Side-chain choices for a minibinder against a DUF3806 protein

This site on a DUF3806 domain-containing protein from Microbacteriaceae poses a mixed chemical problem. Its helices and loops set charged groups beside aromatic and aliphatic ones, so a binder must cover oily surface without cutting charges off from both water and a partner. All structures and binding effects described here are computed, not measured.

The target sequence is: MWDTMNASREKVAELHEAYLRSLGPAQARFRVRLSEPHDPRLDDSIESLDAVNAWFLTRILEPREAETADVPPWWNPSSPTAESGIPGSGPFTSTQLALIDEMQAYVAEAMTNARPDAKWVIYTGHKLDFRNGQTMLQIGKGMPFAVQGILYGEALRAFLYRREVPVKQLSELVRTALAG

The starting 68-residue minibinder is: SVFEFLEKSDDPDEALAEIEKEFGDSILYLEAIQKVDKLRQKGKSPKEIAKLLKEFFKRFYKEYYGKR

Predicted complex (target, then binder):
Amino acid sequence: MWDTMNASREKVAELHEAYLRSLGPAQARFRVRLSEPHDPRLDDSIESLDAVNAWFLTRILEPREAETADVPPWWNPSSPTAESGIPGSGPFTSTQLALIDEMQAYVAEAMTNARPDAKWVIYTGHKLDFRNGQTMLQIGKGMPFAVQGILYGEALRAFLYRREVPVKQLSELVRTALAG
Amino acid sequence: SVFEFLEKSDDPDEALAEIEKEFGDSILYLEAIQKVDKLRQKGKSPKEIAKLLKEFFKRFYKEYYGKR
């Protein structure tokens, strides 16, 4: 995930707008991807998140495809196409990053449906906070919620660190944020 | 405690494992794991990553729980 902490205000604003523009297309791709009868239903509800997350955690571990997709700038600003194992790139292939983008776009849709007052913000905290410049959901007066970061962290836990990820962890974190 | 371990740790993966033991169900763990990944992508050494992770984790813990 790209480090926005030391980026210029102009670069942060550019990434913010690109991220927001990506959400609709990512949701559309996710619906096509989960179109089989046995796939979890995508009804954009908070209640759907456990089944969808169980699906996601299984799919993020599957063998990587050989093809490379374009990598959005918020994943790897040093290389527009990221490959696993390349110095300066993250641990995920472009296919896995696309799946993370789609999953987090679905979660964001579910959250904004549940709280229509949610606002996308550029996070600003302590000067050494690596979250600075990231796009987050602000709900009420709560701490901004890093939808993208949470899904990336969950994928790291499952794929890179080979730890069991509780399926309900996502929905519990989301419900906490919605109560904000 | 995890904080005592973090003071002595030079290995970010061991530090993350210790954080997971106590905070594995918390956003603190997911943020810590992202922090290590981001620093690795920047080419930081394991020792420098462990130092920066300690500083980040202490600050984020205080921010997240520090009101009560």
């Amino acid at each position: 995930m790209w480090d926005t902490m030391n980026a210029s205000r102009e670069k942060v604003a550019e990434l913010h707008e690109a991220y927001l523009r990506s959400l609709g297309p990512a949701q559309a791709r996710f619906r096509v991807r989960l179109s089989e009868p046995h796939d979890p239903r995508l009804d954009d509800s908070i209640e759907s998140l456990d089944a969808v997350n169980a699906w996601f955690l299984t799919r993020i571990l599957e063998p990587r495809e050989a093809e490379t997709a374009d990598v959005p700038p918020w994943w790897n600003p040093s290389s527009p196409t990221a490959e696993s194992g390349i110095p300066g790139s993250g641990p995920f292939t472009s296919t896995q990053l696309a799946l993370i983008d789609e999953m987090q776009a679905y979660v964001a849709e579910a959250m904004t449906n549940a709280r229509p007052d949610a606002k996308w913000v550029i996070y600003t905290g302590h000067k050494l906070d690596f979250r600075n410049g990231q796009t987050m959901l602000q709900i009420g007066k709560g701490m901004p919620f890093a939808v993208q970061g949470i899904l990336y962290g969950e994928a790291l836990r499952a794929f890179l660190y080979r730890r069991e990820v509780p399926v309900k962890q996502l929905s519990e974190l989301v419900r906490t944020a919605l109560a904000g | 405690s995890v904080f005592e371990f973090l003071e002595k740790s030079d290995d970010p993966d061991e530090a993350l494992a210790e954080i997971e033991k106590e905070f594995g169900d918390s956003i603190l763990y997911l943020e810590a794991i992202q922090k290590v990944d981001k620093l690795r992508q920047k080419g930081k050494s394991p020792k420098e990553i462990a130092k920066l992770l300690k500083e980040f984790f202490k600050r984020f813990y205080k921010e997240y729980y520090g009101k009560r």

Each step mutates the current lead, the best binder so far, and is judged against it.

Step 1 changes alanine 17 and glutamate 20 to tryptophan in helix 2, and arginine 59 to isoleucine in helix 4. The result is far inferior by the score. Glu20 forms salt bridges with the target's Arg157 and Arg163, Ala17 grazes Arg163, and Arg59 rests against target His126. Losing the acid plausibly hurts, but the variant cannot be placed reliably and no mutation is isolated.

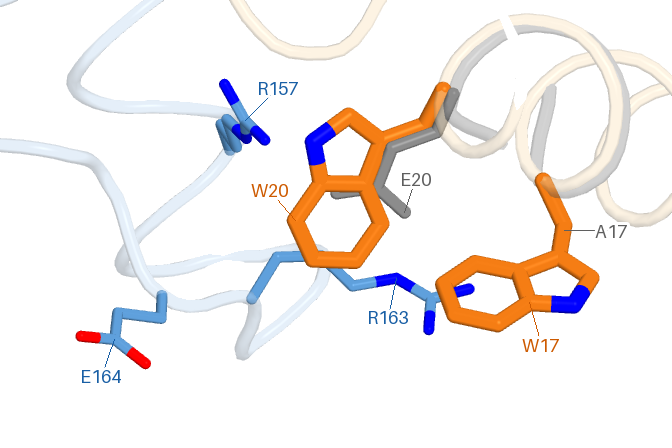
Glutamate 20 and alanine 17 to tryptophan, overlaid on the earlier pose, with old side chains gray, new ones orange and target Arg157, Arg163 and Glu164 blue. The close-ups each come from a single predicted structure, whose polar contacts are dashed; the text follows the consensus of the predictions, so the two can differ.

Step 2, glycine 24 to proline, is also far inferior by the score. The backbone of this loop glycine hydrogen-bonds to target Arg157 and Gln169. No dependable complex emerges for the variant, though proline's ring may forbid the loop shape those bonds require.

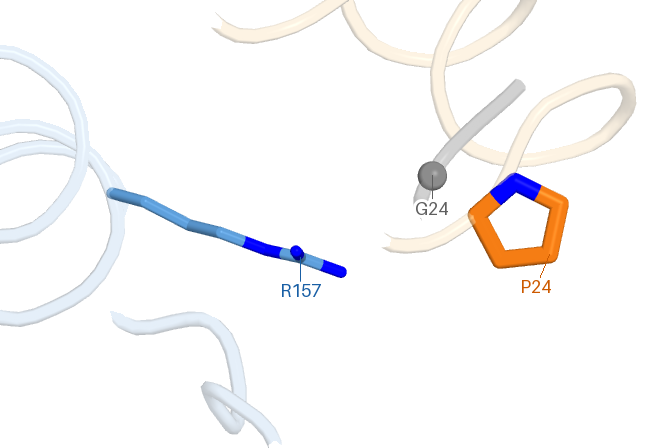
Glycine 24 to proline, overlaid on the earlier pose beside target Arg157.

Step 3 changes isoleucine 33 to leucine in helix 3, is superior by the score, and becomes the current lead. Isoleucine lies against target Leu156, Arg157 and Tyr161, and leucine keeps the latter two. The contacts do not explain the gain; leucine's greater preference for helices may contribute.

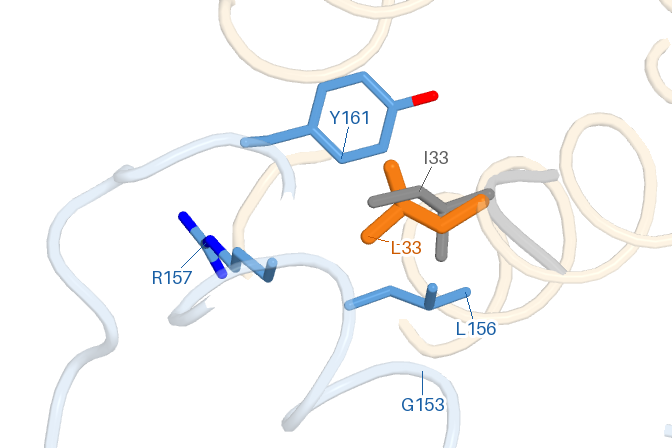
Isoleucine 33 to leucine, with target Leu156, Arg157 and Tyr161.

Step 4, lysine 35 to phenylalanine in the same helix, is far superior by the score and is carried forward. Both side chains touch target Phe130, while the binder's Lys38 slips off target Asp3. An aromatic ring probably covers Phe130 better than a flexible, charged chain does.

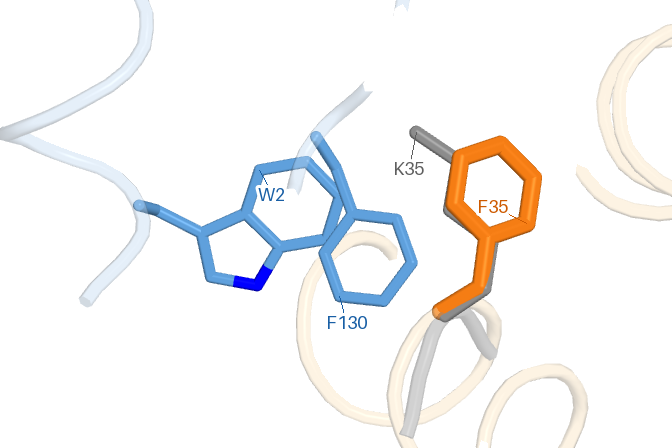
Lysine 35 to phenylalanine, with target Trp2 and Phe130.

Step 5 combines glutamate 31 to isoleucine, lysine 38 to phenylalanine and arginine 59 to glutamine. By the score it is superior, so all three join the current lead. Where Glu31 and Lys38 only skim the target, Ile31 and Phe38 settle against its Phe130, with Phe38 also meeting its Asp3. Gln59 keeps the contact with target His126. A more hydrophobic surround for Phe130 is a likely cause, although no single mutation can take the credit.

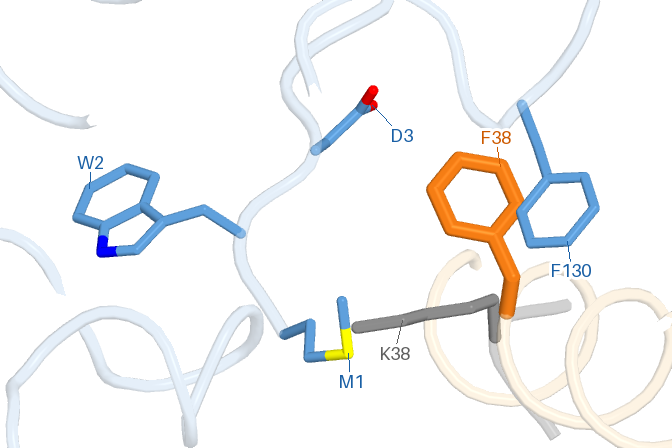
Lysine 38 to phenylalanine, with target Met1, Trp2, Asp3 and Phe130.

Step 6 changes tyrosine 29 to aspartate, glutamine 34 to tyrosine and phenylalanine 35 to glutamate, and is far inferior by the score. In the current lead, Tyr29 leans on target Arg157, Gln34 hydrogen-bonds to the backbone of target Gly149, and Gln34 and Phe35 both touch target Phe130. Trading rings for acids could undo this packing, but the variant's position is too uncertain to tell.

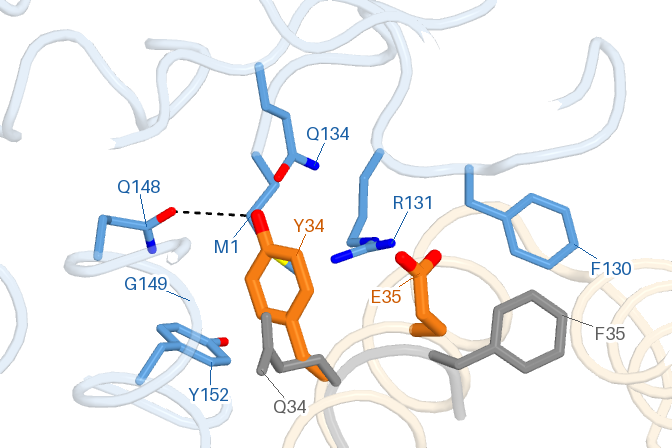
Glutamine 34 to tyrosine and phenylalanine 35 to glutamate, with target Phe130, Arg131, Gly149 and Tyr152.

In step 7, glutamate 20 to glutamine, glycine 24 to serine and phenylalanine 38 to leucine give a design far inferior by the score. Gln20 hydrogen-bonds to target Arg163 but cannot form salt bridges, and Ser24 keeps the backbone bond to target Arg157 while losing Gln169. Leu38 still reaches target Asp3 and Phe130, so suspicion falls more on the other two mutations.

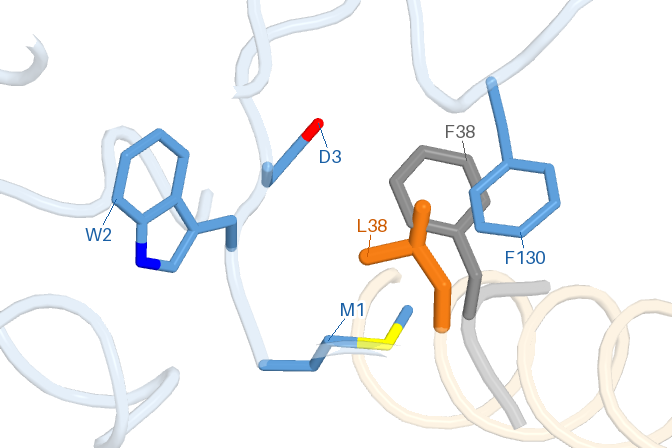
Phenylalanine 38 to leucine, with target Met1, Asp3 and Phe130.

Step 8 changes aspartate 25 to glycine, glutamine 59 to arginine and phenylalanine 60 to leucine. It is about level by the score and is not kept. Loop position 25 hardly meets the target either way, and position 59 stays on target His126. Leu60 gives up the ring's packing against target Phe130 and Arg131, which suggests that this packing is dispensable or offset by the other changes.

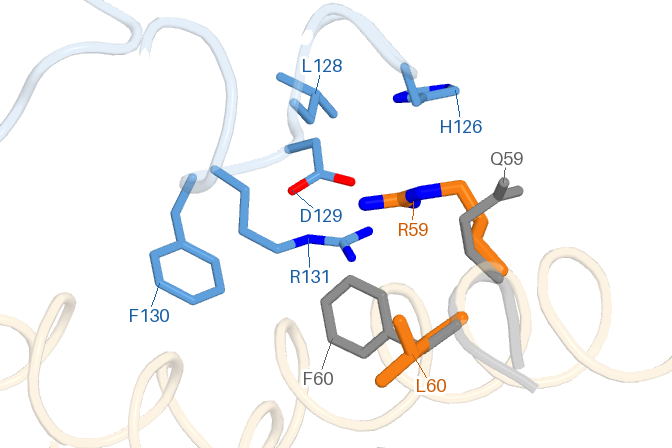
Phenylalanine 60 to leucine and glutamine 59 to arginine, with target His126, Phe130 and Arg131.

Step 9, with glutamine 34 to serine, glutamine 41 to tyrosine and phenylalanine 56 to tryptophan, is inferior by the score. The short Ser34 loses the hydrogen bond to target Gly149. Tyr41 lies against target Ser89, giving up glutamine's bond to target Tyr152, and Trp56 leaves target Leu128. The lost hydrogen bonds may matter, but the effects cannot be separated.

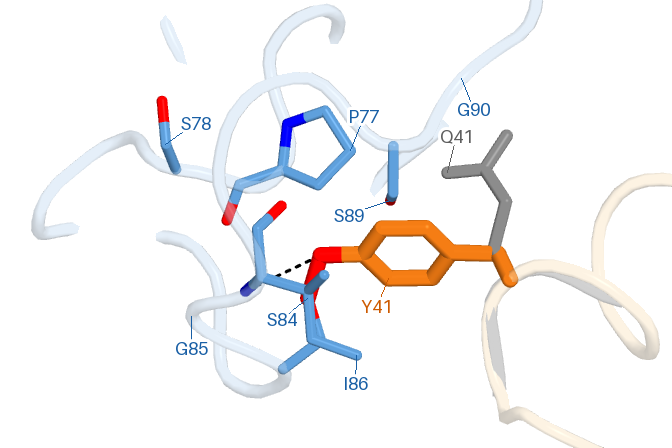
Glutamine 41 to tyrosine, with target Pro77, Ser89 and Gly90.

Step 10, lysine 42 to arginine in helix 3, leaves the score essentially unchanged, and the current lead stands. Either base forms a salt bridge with target Asp3, and arginine's extra packing there brings no evident benefit.

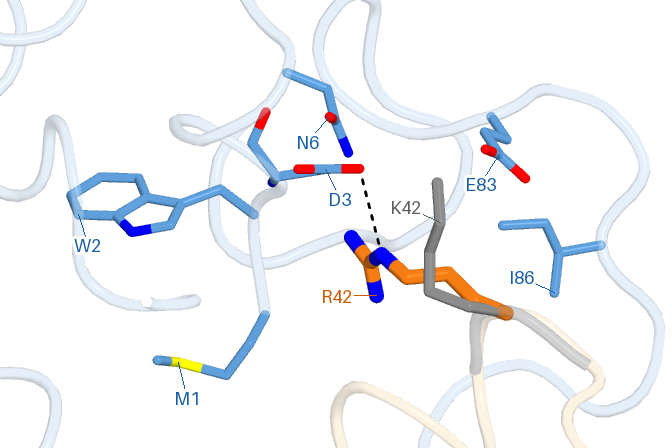
Lysine 42 to arginine, with target Asp3, Asn6 and Glu83.

Step 11 changes phenylalanine 38 to threonine, glutamine 59 to phenylalanine and glycine 66 to leucine. The combination is inferior by the score. Thr38 retains target Phe130 but not Asp3, Phe59 stays on target His126, and loop position 66 has no lasting contact before or after. Thinner cover at position 38 could be responsible, though the binder's Glu63 also loses its salt bridge to target Arg131.

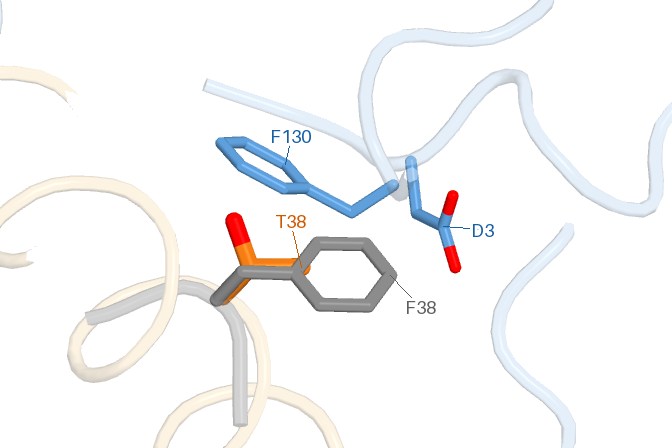
Phenylalanine 38 to threonine, with target Asp3 and Phe130.

Step 12 changes only glutamate 20 to histidine and is far inferior by the score. Histidine merely brushes target Arg157 and Arg163, so the salt bridges vanish, as do the backbone bonds of the binder's Gly24. Together with the tryptophan and glutamine variants, this suggests that the arginine pair needs a negative charge here.

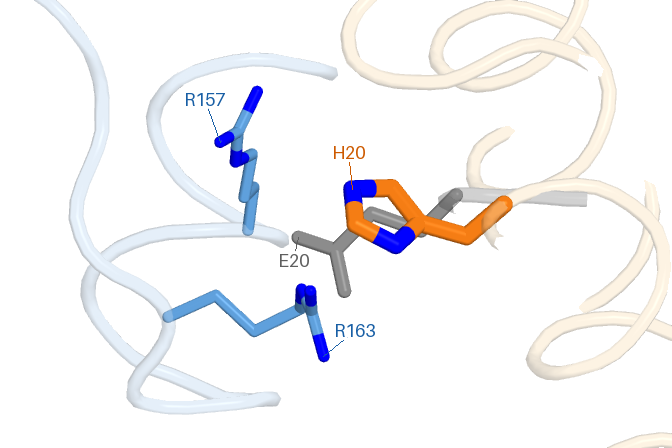
Glutamate 20 to histidine, with target Arg157 and Arg163.

Step 13, leucine 30 to lysine in helix 3, proves far inferior by the score. Leucine sits over target Ile150 and Gly153, whereas lysine meets target Ile150 and Leu173, and the binder's Gly24 again loses its hydrogen bonds. A charge is probably costly on this nonpolar patch and may displace the nearby binder loop.

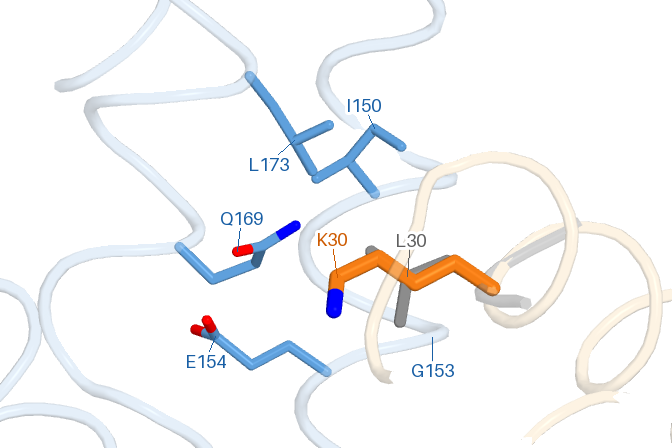
Leucine 30 to lysine, with target Ile150, Gly153 and Leu173.

In step 14, aspartate 37 to glutamate roughly ties by the score and is not adopted. In helix 3, Asp37 hydrogen-bonds to target Tyr152 and touches target Leu156. The longer acid loses Tyr152, keeps Leu156 and reaches target Pro91, apparently an even trade.

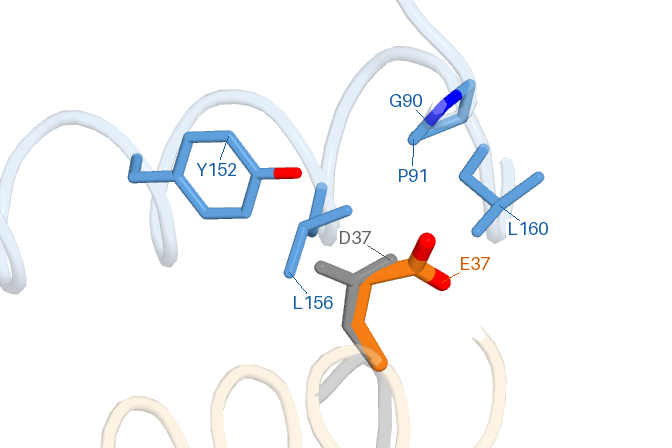
Aspartate 37 to glutamate, with target Pro91, Tyr152 and Leu156.

Step 15, isoleucine 31 to phenylalanine, is inferior by the score. The ring leaves isoleucine's partner, target Phe130, for target Arg131, Ala146 and Ile150. Wider contact need not mean a better fit, and the ring may be too bulky for the space beside Phe130.

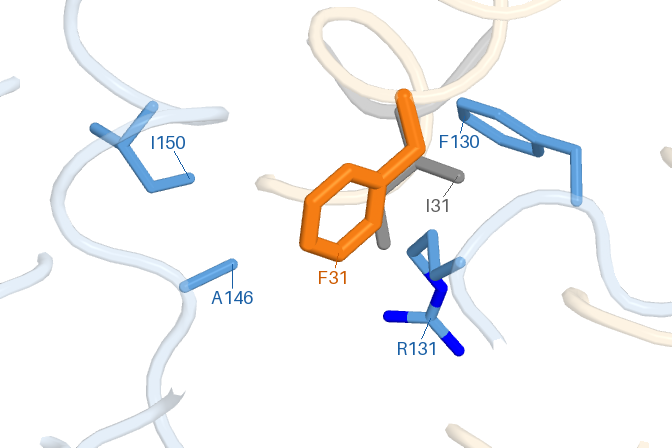
Isoleucine 31 to phenylalanine, with target Phe130, Arg131, Ala146 and Ile150.

Step 16, lysine 42 to serine, makes no real difference by the score, so lysine stays. Serine loses the salt bridge to target Asp3 and only grazes target Glu83. With arginine also neutral in effect, that bridge seems to contribute little, perhaps because water competes for it.

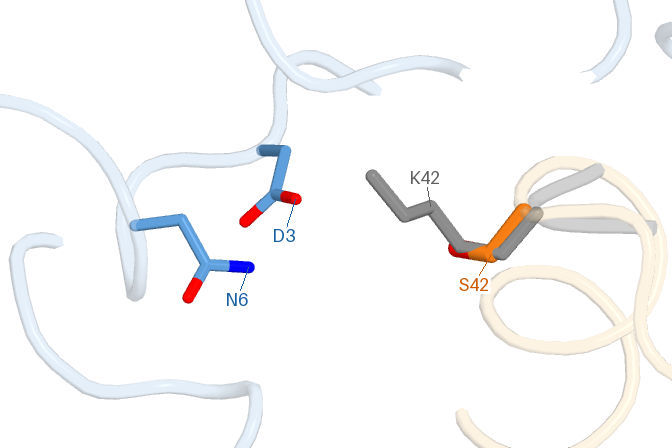
Lysine 42 to serine, with target Asp3 and Asn6.

Step 17, glycine 24 to leucine, is far inferior by the score. The backbone bonds to target Arg157 and Gln169 survive, but the new side chain presses on Arg157, which loses its salbridge partner, the binder's Glu20. Since the proline and serine variants also fare badly, a side chain here probably disturbs the polar network around that arginine.

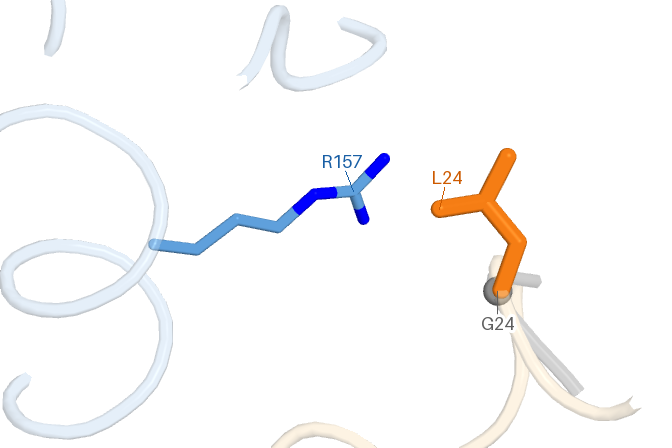
Glycine 24 to leucine, with target Arg157.

The best design overall is the one from step 5, carrying Ile31, Leu33, Phe35, Phe38 and Gln59. It is far superior to the start by the score, and its interface is predicted with confidence.

Its sequence is: SVFEFLEKSDDPDEALAEIEKEFGDSILYLIALQFVDFLRQKGKSPKEIAKLLKEFFKQFYKEYYGKR

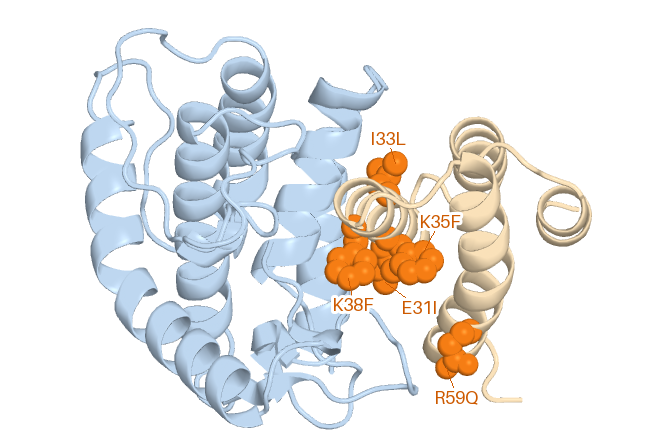
The whole final complex, with the target pale blue, the binder pale orange and side chains that differ from the start as orange spheres.

The predictions favor a binder whose helix 3 surrounds target Phe130 with hydrophobic side chains. Phenylalanine at 35 has the clearest support, isoleucine is preferred to phenylalanine at 31, and phenylalanine at 38 is supported only in combinations. Along that helix, they favor leucine at 30 over target Ile150 and Gly153, and leucine at 33 beside target Arg157 and Tyr161. The hydrogen-bonding glutamines at 34 and 41 look worth keeping, though neither is tested alone.

For target Arg157 and Arg163, the predictions favor glutamate at binder position 20, with glycine at 24 in the loop. Binder position 42 tolerates change, and 37 accepts either acid. The changes to avoid, for predicted binding, are removing the charge at 20, adding a side chain at 24 and placing lysine on the nonpolar patch at 30.